The target is a CMP/dCMP-type deaminase domain-containing protein from Actinomycetes, and the binder is a minibinder of 85 residues.

Target sequence: MTVESDDERWMRHAIELARHCPPSPDAFSVGAVVVVENEVVAQGYSRQDNPHDHAEEVALRALRLAPGREMTTQDDHIGGGDLTDATIYSTMEPCGERASRPIPCAQLIIQSGLTRVVYAVGEPTTFVAAPRGAQLLREAGLTVVYLPELAKAAREVSRPIMLVCRICL

Starting binder sequence: PSEAERKYEAFFAAGILKSVKEQPDGVFDLLMRDPDTGEDFPLIYDPEDKTVKINASEEDYRRLLPMIKDVLRTVLEVFKERRQQ

Computed backbone of the complex, before any changes:
């Protein structure tokens, strides 16, 4: 039995969450997990509560509502707790595009107080010409880790429902 | 420019190929145009397992397949050549 890193273990958890996404022919299926001190404290997946949900958005919403993390009247950030050891695992690079949506997921992560982001698949150019989520996170000072070891598994679960064919070139 | 680079540029000039991105894991994301309908369509090619993922009917895929193969051969050769420079 091969011993996985903690990051690989939690990314596999995020990948399993992504299997729950409602099917879509034109949107990717993403899972997200927030871990503090080796425990899952929040999670979410694409289209979980409504058709427009992003996994990271759902996870961060759940994090703000977690027991022991209630906001005080003076602060809009998560309780008095420090998130310096917290990591968000997302199967796909958080979106960084600032058009149309009020706040992209990369910006939501920056505002959350989380300090570390791990992802397995870069945001495809299918809907965004120049994905910049990882770059924006790094520029804001977050630690951003790419996990190529799980990229194939994450891509497999993330795909829109489409025709899949073997091809001989 | 090599023959592959000239074909690659020609696909863009003809509007057949709209974008190409090689992901860090080696998977290719393409945006192509169906020449018969004029509609853009995404295509994902994984060279490791040699699969194409496409949002199309089987009938449309069969019709587009020769073009898809030509584009993919060209893209793979171009990216190989660029890596060797």
């Amino acid at each position: 039995m091969t011993v996985e890193s903690d990051d690989e273990r939690w990314m596999r958890h995020a990948i399993e969450l992504a299997r729950h996404c409602p099917p879509s022919p034109d949107a990717f299926s993403v899972g997200a997990v927030v871990v503090v001190e080796n425990e899952v404290v929040a999670q979410g997946y694409s289209r979980q509560d409504n058709p427009h949900d992003h996994a990271e958005e759902v996870a961060l919403r759940a994090l703000r509502l977690a027991p022991g993390r209630e906001m005080t009247t003076q602060d809009d950030h998560i309780g008095g707790g420090d998130l310096t050891d917290a990591t968000i695992y997302s199967t796909m690079e958080p979106c960084g595009e600032r058009a149309s949506r009020p706040i992209p997921c990369a910006q939501l992560i920056i505002q959350s107080g989380l300090t570390r982001v791990v992802y397995a698949v870069g945001e495809p150019t299918t809907f965004v010409a120049a994905p910049r989520g990882a770059q924006l996170l790094r520029e804001a000072g977050l630690t951003v880790v790419y996990l190529p070891e799980l990229a194939k598994a994450a891509r497999e679960v993330s795909r829109p429902i489409m025709l899949v064919c073997r091809i001989c070139l | 420019p090599s023959e592959a680079e000239r074909k690659y540029e020609a696909f863009f000039a003809a509007g057949i190929l709209k974008s190409v991105k090689e992901q860090p894991d080696g998977v290719f994301d393409l945006l192509m145009r169906d020449p018969d309908t004029g509609e853009d369509f995404p295509l994902i090619y994984d060279p490791e397992d040699k699969t194409v993922k496409i949002n199309a009917s089987e009938e449309d895929y069969r019709r587009l397949l020769p073009m898809i193969k030509d584009v993919l051969r060209t893209v793979l050769e171009v990216f190989k050549e660029r890596r060797q420079q």

Every structure and every binding outcome described here is computed by a structure prediction model, not measured in a laboratory.

The first candidate makes two replacements in the starting binder, P42M in strand 3 and K50E in strand 4. The predicted effect is neutral, and the starting design remains the running best. Neither design has a binding pose that can be trusted, so no contact can be assigned to either position, before or after. P42M trades a rigid ring for a flexible, greasy side chain, and K50E reverses a charge, but the model gives no basis for saying what either does at the target.

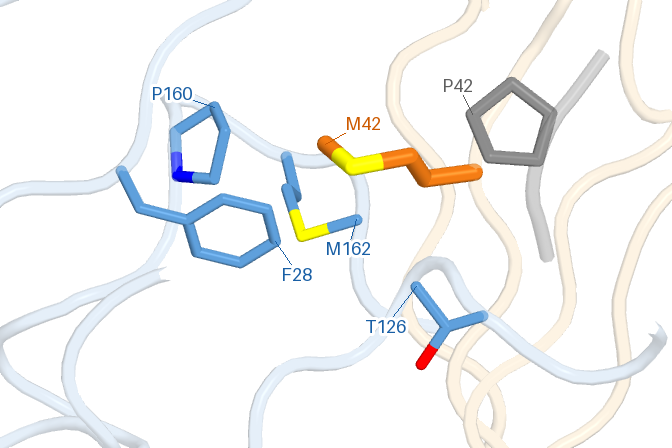
P42M, with the old side chain in gray, the new one in orange and target residues F28, T126, P160 and M162 in blue. In every panel, a dashed line is a polar contact in that particular model; a bond that most other predictions lack is treated as absent in the text.

The second candidate carries K21L, in strand 1, and V52Y, in strand 4. It is inferior by the score, so the starting design is kept. K21L removes a positive charge and V52Y puts a large aromatic ring where a small aliphatic side chain stood. Again the pose is uncertain on both sides of the comparison, so the contacts do not explain the loss, and the pair cannot be separated.

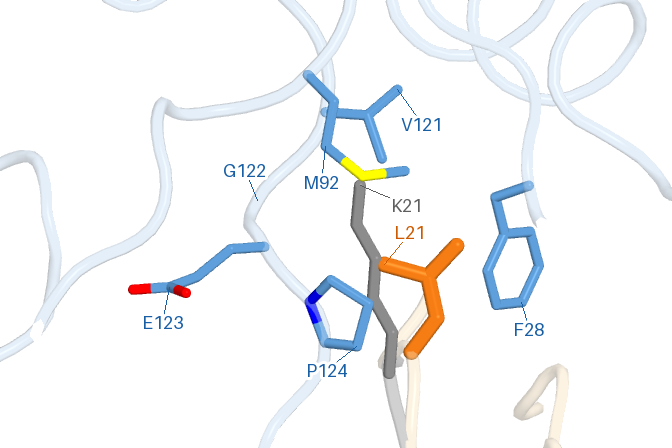
K21L, with the old binder laid onto the new pose, near target residues F28, M92, V121, G122, E123 and P124.

Next comes a single replacement, K53Q, in strand 4. There is no clear change in the prediction, and the running best stays as it was. Glutamine is polar like lysine but carries no charge. With neither version placed reliably on the target, all that can be said is that losing the charge at position 53 makes little predicted difference here.

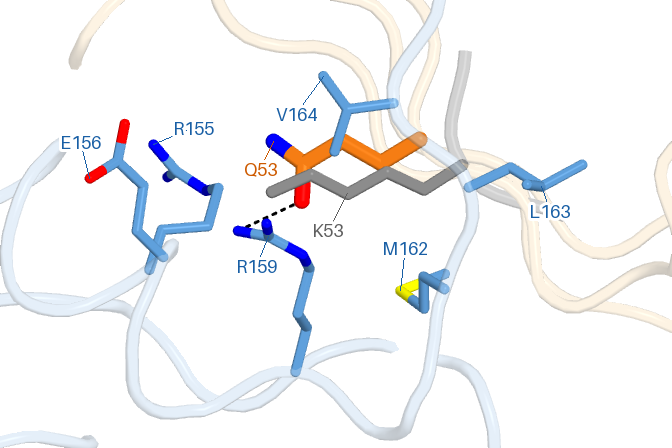
K53Q, with target residues R155, E156, R159, M162, L163 and V164.

Another candidate combines Q23H in strand 1 with E58K in helix 2. It comes out level with the running best, which is not replaced. The first replacement swaps one polar side chain for another, while the second turns a negative charge into a positive one. No dependable contact is seen for either residue in either form, so the result says little about what the target prefers at these positions.

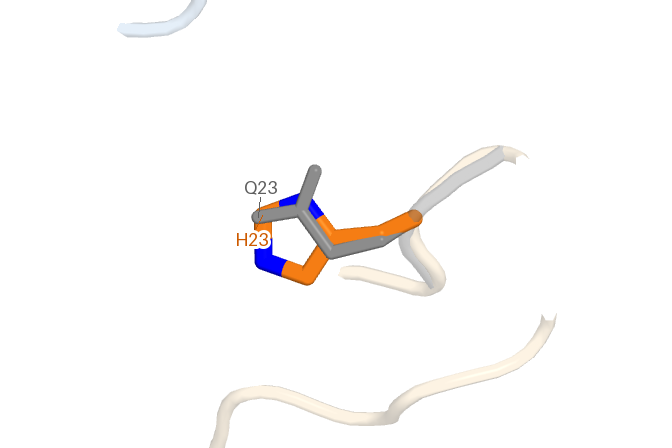
Q23H, with the old binder laid onto the new pose and no target residue close enough to be drawn.

The following candidate pairs L30M, in strand 2, with K53M, in strand 4. It is superior by the score and becomes the running best. It also has a pose from which contacts can be read: M53 lies against the target's R159, M162 and V164, whereas M30 has no lasting contact with the target. An unbranched, greasy methionine probably suits the nonpolar part of that surface, a contact that polar K53Q would be less suited to make. Still, the two replacements arrived together, and the share due to L30M is unknown.

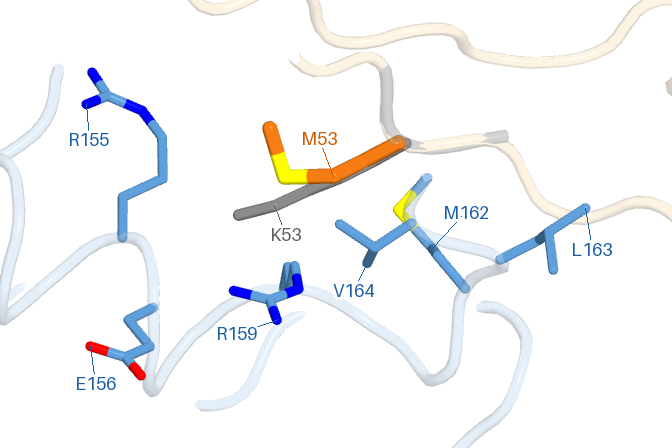
K53M, with target residues R155, E156, R159, M162, L163 and V164.

Two replacements in helix 2 are then tried on this new background, Y61M and R73A. The result is a predicted loss, and the running best is unchanged. M61 keeps the tyrosine's packing against the target's L163 and C165. At position 73, arginine rests on the target's L169, and the much shorter alanine scarcely reaches it. Elsewhere, binder K21 loses its salt bridge with target E93, and L65 loses its contact with I167. The shortened side chain at 73 may contribute, but the pair is not separated.

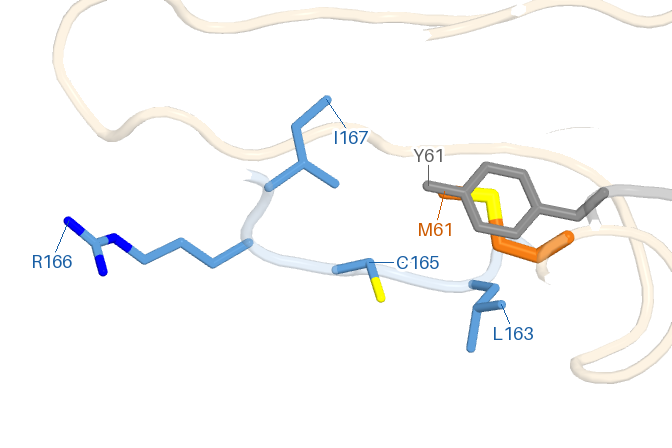
Y61M, with target residues L163, C165, R166 and I167.

The next candidate joins V27W, in strand 2, to S57L, in the loop before helix 2. The predicted loss is large, and the running best stands. Before the change, V27 packs against the target's R155 and S57 only grazes L163. Afterward the model no longer settles on a pose, and both contacts go. Tryptophan is far bulkier than valine and may not fit beside R155, though S57L could share the blame.

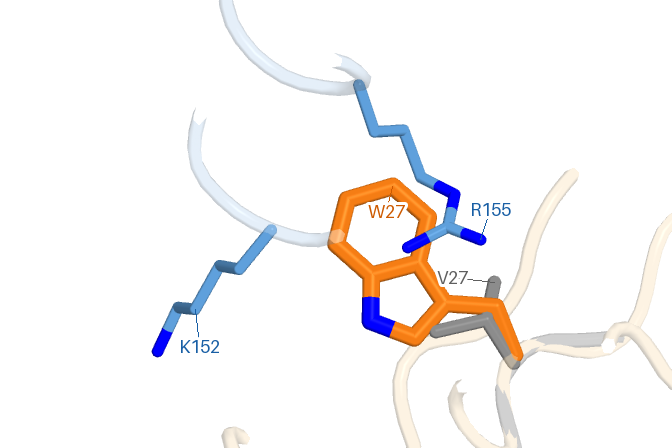
V27W, with the variant laid onto the earlier design's pose, near target residues K152 and R155.

I54L, in strand 4, is tested alone. By the score it is level with the running best, which is retained. Residue 54 pairs with the target's L163 through a backbone-to-backbone hydrogen bond, and its side chain packs on the same leucine; both features survive the replacement. Leucine and isoleucine are equal in size and equally greasy, which probably explains why the exchange matters so little.

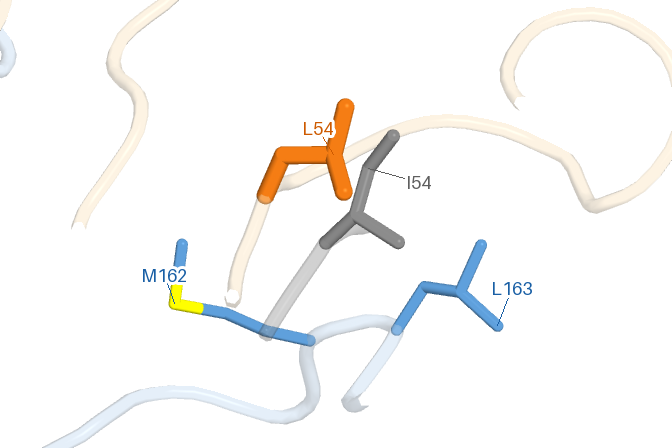
I54L, with target residues M162 and L163.

Then D25N, in the loop between strands 1 and 2, is combined with L31S in strand 2. The candidate is far inferior by the score and is set aside. In the running best, D25 forms a salt bridge with the target's R155 and packs against A151, while L31 has no steady contact with the target. The variant has no reliable pose. Asparagine is close to aspartate in size but uncharged, so it cannot keep the salt bridge, a likely part of the loss; L31S may add to it.

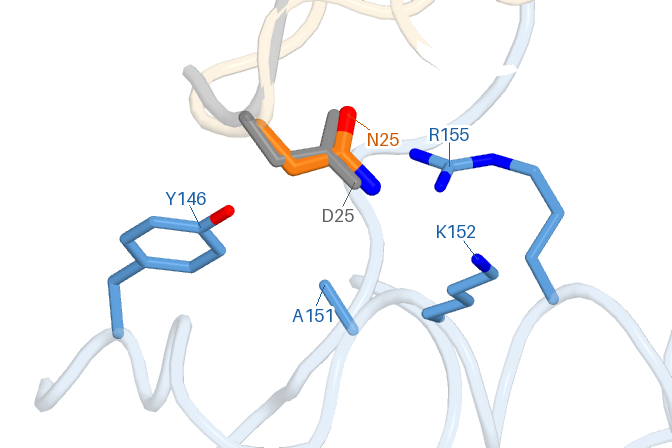
D25N, with the variant laid onto the earlier design's pose, near target residues Y146, A151, K152 and R155.

Position 54 in strand 4 is revisited with I54Y. The predicted effect is negative, and isoleucine stays in the running best. The isoleucine's backbone pairing with the target's L163 and its packing there can no longer be identified, because the pose becomes uncertain. Since leucine is tolerated at this position, the likely difficulty is the tyrosine's larger, partly polar side chain.

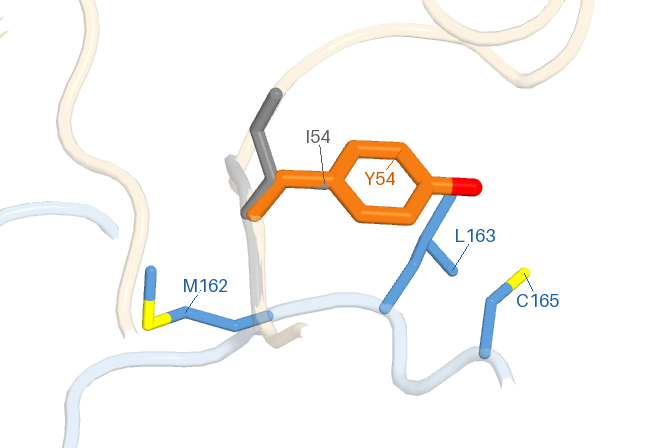
I54Y, with target residues M162, L163 and C165.

D25W now changes the loop residue D25 on its own. A large predicted loss follows, and the aspartate is kept. The salt bridge with the target's R155 and the packing on A151 both disappear along with a dependable pose. Tryptophan is neutral as well as bulky. With no other replacement involved, this result ties the loss to position 25, and it fits the view that a negative charge is valuable opposite R155.

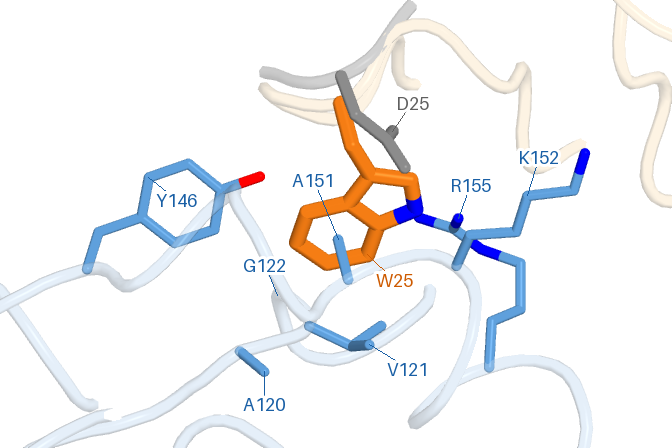
D25W, with the variant laid onto the earlier design's pose, near target residues A120, V121, G122, Y146, A151, K152 and R155.

A further candidate brings together K21A in strand 1 and D29T in strand 2. It is inferior by the score, leaving the running best in place. K21 has a salt bridge with the target's E93 and a side-chain hydrogen bond to the backbone of E123; A21 has no steady contact at all. D29 packs on the target's P124, which T29 hardly meets. Two contacts elsewhere also go, Q23 with the backbone of G122 and P42 with M162. Alanine is probably too short and too inert to replace lysine, but the effect of D29T is not isolated.

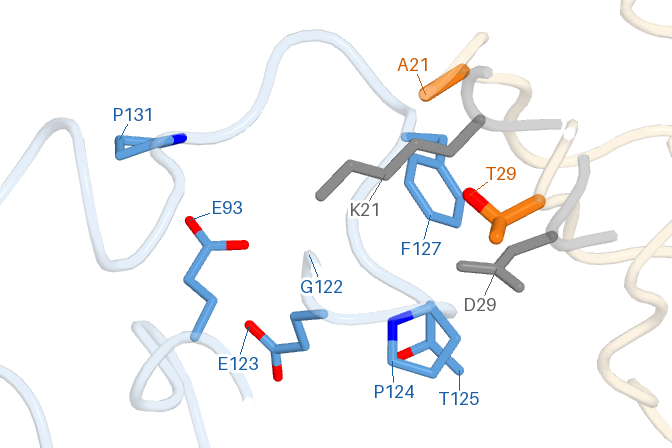
K21A and D29T, with target residues E93, G122, E123, P124, T125, F127 and P131.

L65P is a single replacement within helix 2. The prediction worsens, and leucine remains in the running best. L65 packs against the target's I167, and with proline the model gives no dependable pose in which to look for that contact. Proline has no backbone N–H to offer and tends to disrupt helices, so the harm may come from the binder's own fold as much as from the lost greasy side chain.

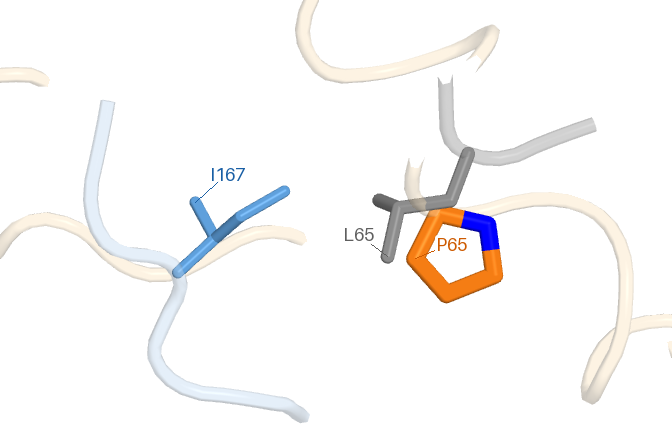
L65P, with target residue I167.

Farther along the same helix, L76I is tried. The score shows no clear difference, and the running best is not replaced. Both side chains make only slight contact with the target's L169. The replacement preserves size and greasiness at what seems to be a marginal position, so a neutral result is reasonable. P42 gains a contact with the target's T126, without any clear benefit to the score.

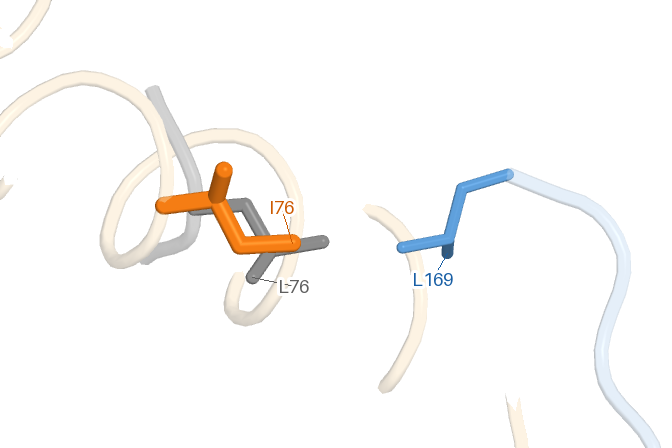
L76I, with target residue L169.

The next candidate changes two neighbors in strand 4, T51V and V52I. It is superior by the score and becomes the running best. T51 packs on the target's C165 and R166; V51 touches V164, C165, R166 and I167, but only lightly. At position 52, the backbone hydrogen bond with C165 is kept, and the larger isoleucine packs on C165 as well as I167. Extra greasy surface on this strand may help, though the pair alone does not show which replacement matters more.

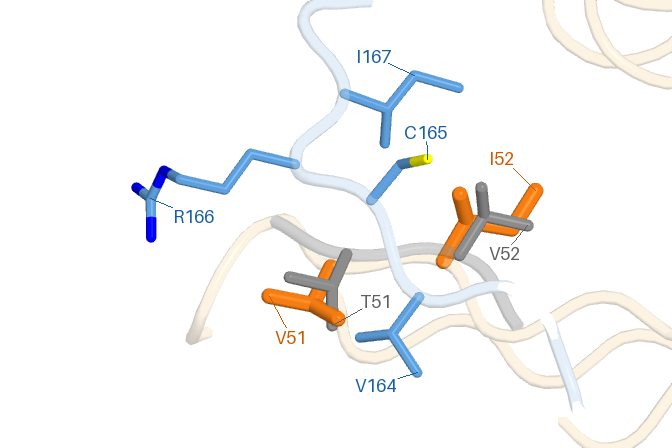
V52I and T51V, with target residues V164, C165, R166 and I167.

P42M, in strand 3, returns, this time alone and on the improved background. There is a predicted gain, and M42 joins the running best. The proline packs on the target's M162, whereas the methionine lies against D26, F28 and P160. A longer, flexible, greasy side chain probably covers more of this largely nonpolar patch. The same replacement paired with K50E gave no clear change in the starting design, so its value may depend on the background.

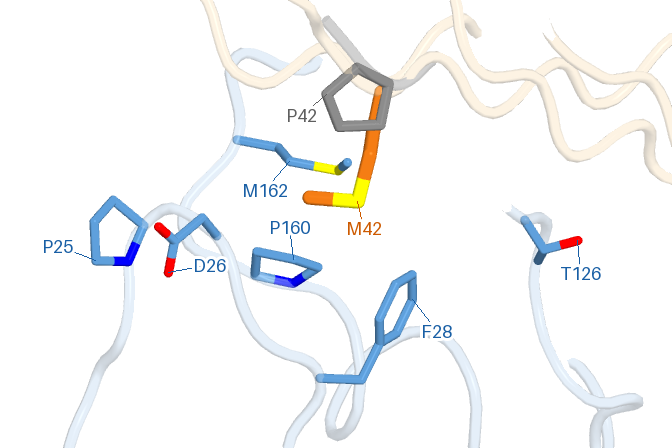
P42M, with target residues P25, D26, F28, T126, P160 and M162.

K21Y follows, in strand 1. The predicted effect is positive, and the tyrosine is carried forward. The lysine's salt bridge with E93 and its hydrogen bond to the backbone of E123 are given up. However, the lysine also sits close to R132, a target residue of like charge. Y21 packs on G122 and R132 instead. An aromatic ring beside arginine avoids that repulsion and can stack favorably, which may outweigh the lost polar contacts.

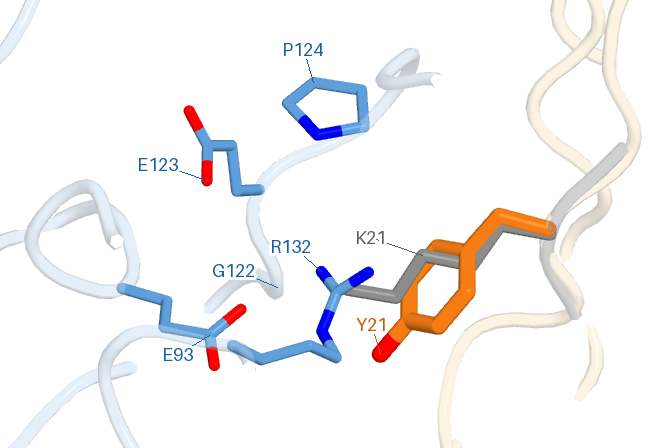
K21Y, with target residues E93, G122, E123, P124 and R132.

Finally, I52V restores valine in strand 4 while leaving V51 in place. The candidate is level with the running best, which keeps isoleucine. The backbone hydrogen bond with the target's C165 and the packing on I167 persist, but the smaller side chain no longer packs on C165. That contact therefore seems to add little by itself, and V52I need not be the main source of the earlier gain made with T51V.

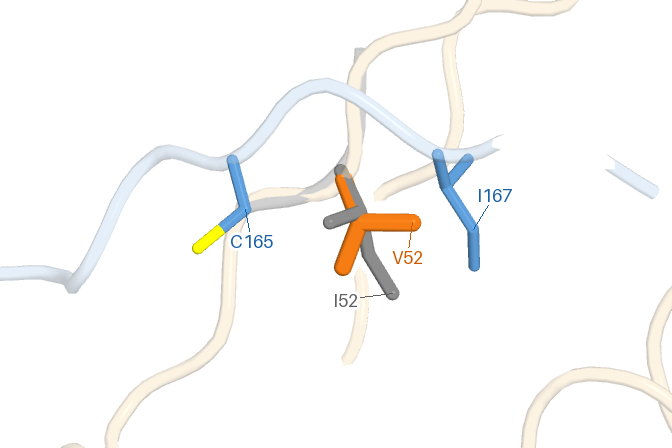
I52V, with target residues C165 and I167.

The overall best is the design with K21Y, L30M, P42M, T51V, V52I and K53M. Its predicted advantage over the starting design is large, and its modelled interface is confident.

Final binder sequence: PSEAERKYEAFFAAGILKSVYEQPDGVFDMLMRDPDTGEDFMLIYDPEDKVIMINASEEDYRRLLPMIKDVLRTVLEVFKERRQQ

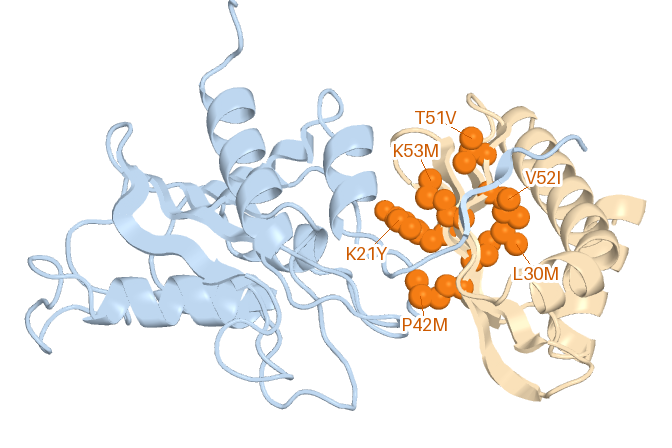
The whole final complex, with the target in pale blue, the binder in pale orange and the side chains that differ from the start as orange spheres.

For this target, the predictions favor a binder strand laid along the target strand that runs from L163 to I167. Binder positions 50, 52 and 54 pair with I167, C165 and L163 through their backbones. At 52, valine and isoleucine serve about equally; at 54, isoleucine or leucine suits, and tyrosine is best avoided. Methionine at 53 reaches R159, M162 and V164, and methionine at 42 covers F28 and M162. The case for M42 rests on a replacement tested alone, while M53 arrived with L30M and V51 with V52I, so their separate contributions are less certain.

Charge matters most clearly in the loop at position 25, where an aspartate facing the target's R155 is favored and both neutral replacements coincide with large predicted losses. D49 forms a similar salt bridge with K152, though no replacement tests it. At position 21, an aromatic side chain beside R132 is preferred to lysine, and alanine looks like a poor choice, although it was tried only alongside D29T. A small side chain at 27 is the cautious option near R155, since tryptophan there came with a large loss in a paired change.

Helix 2 should present mainly greasy side chains, with Y61, L65 and L72 covering L163, C165, I167 and L169, and K69 adding a hydrogen bond to the backbone of C168. Proline at 65 is to be avoided, while position 76 tolerates either leucine or isoleucine.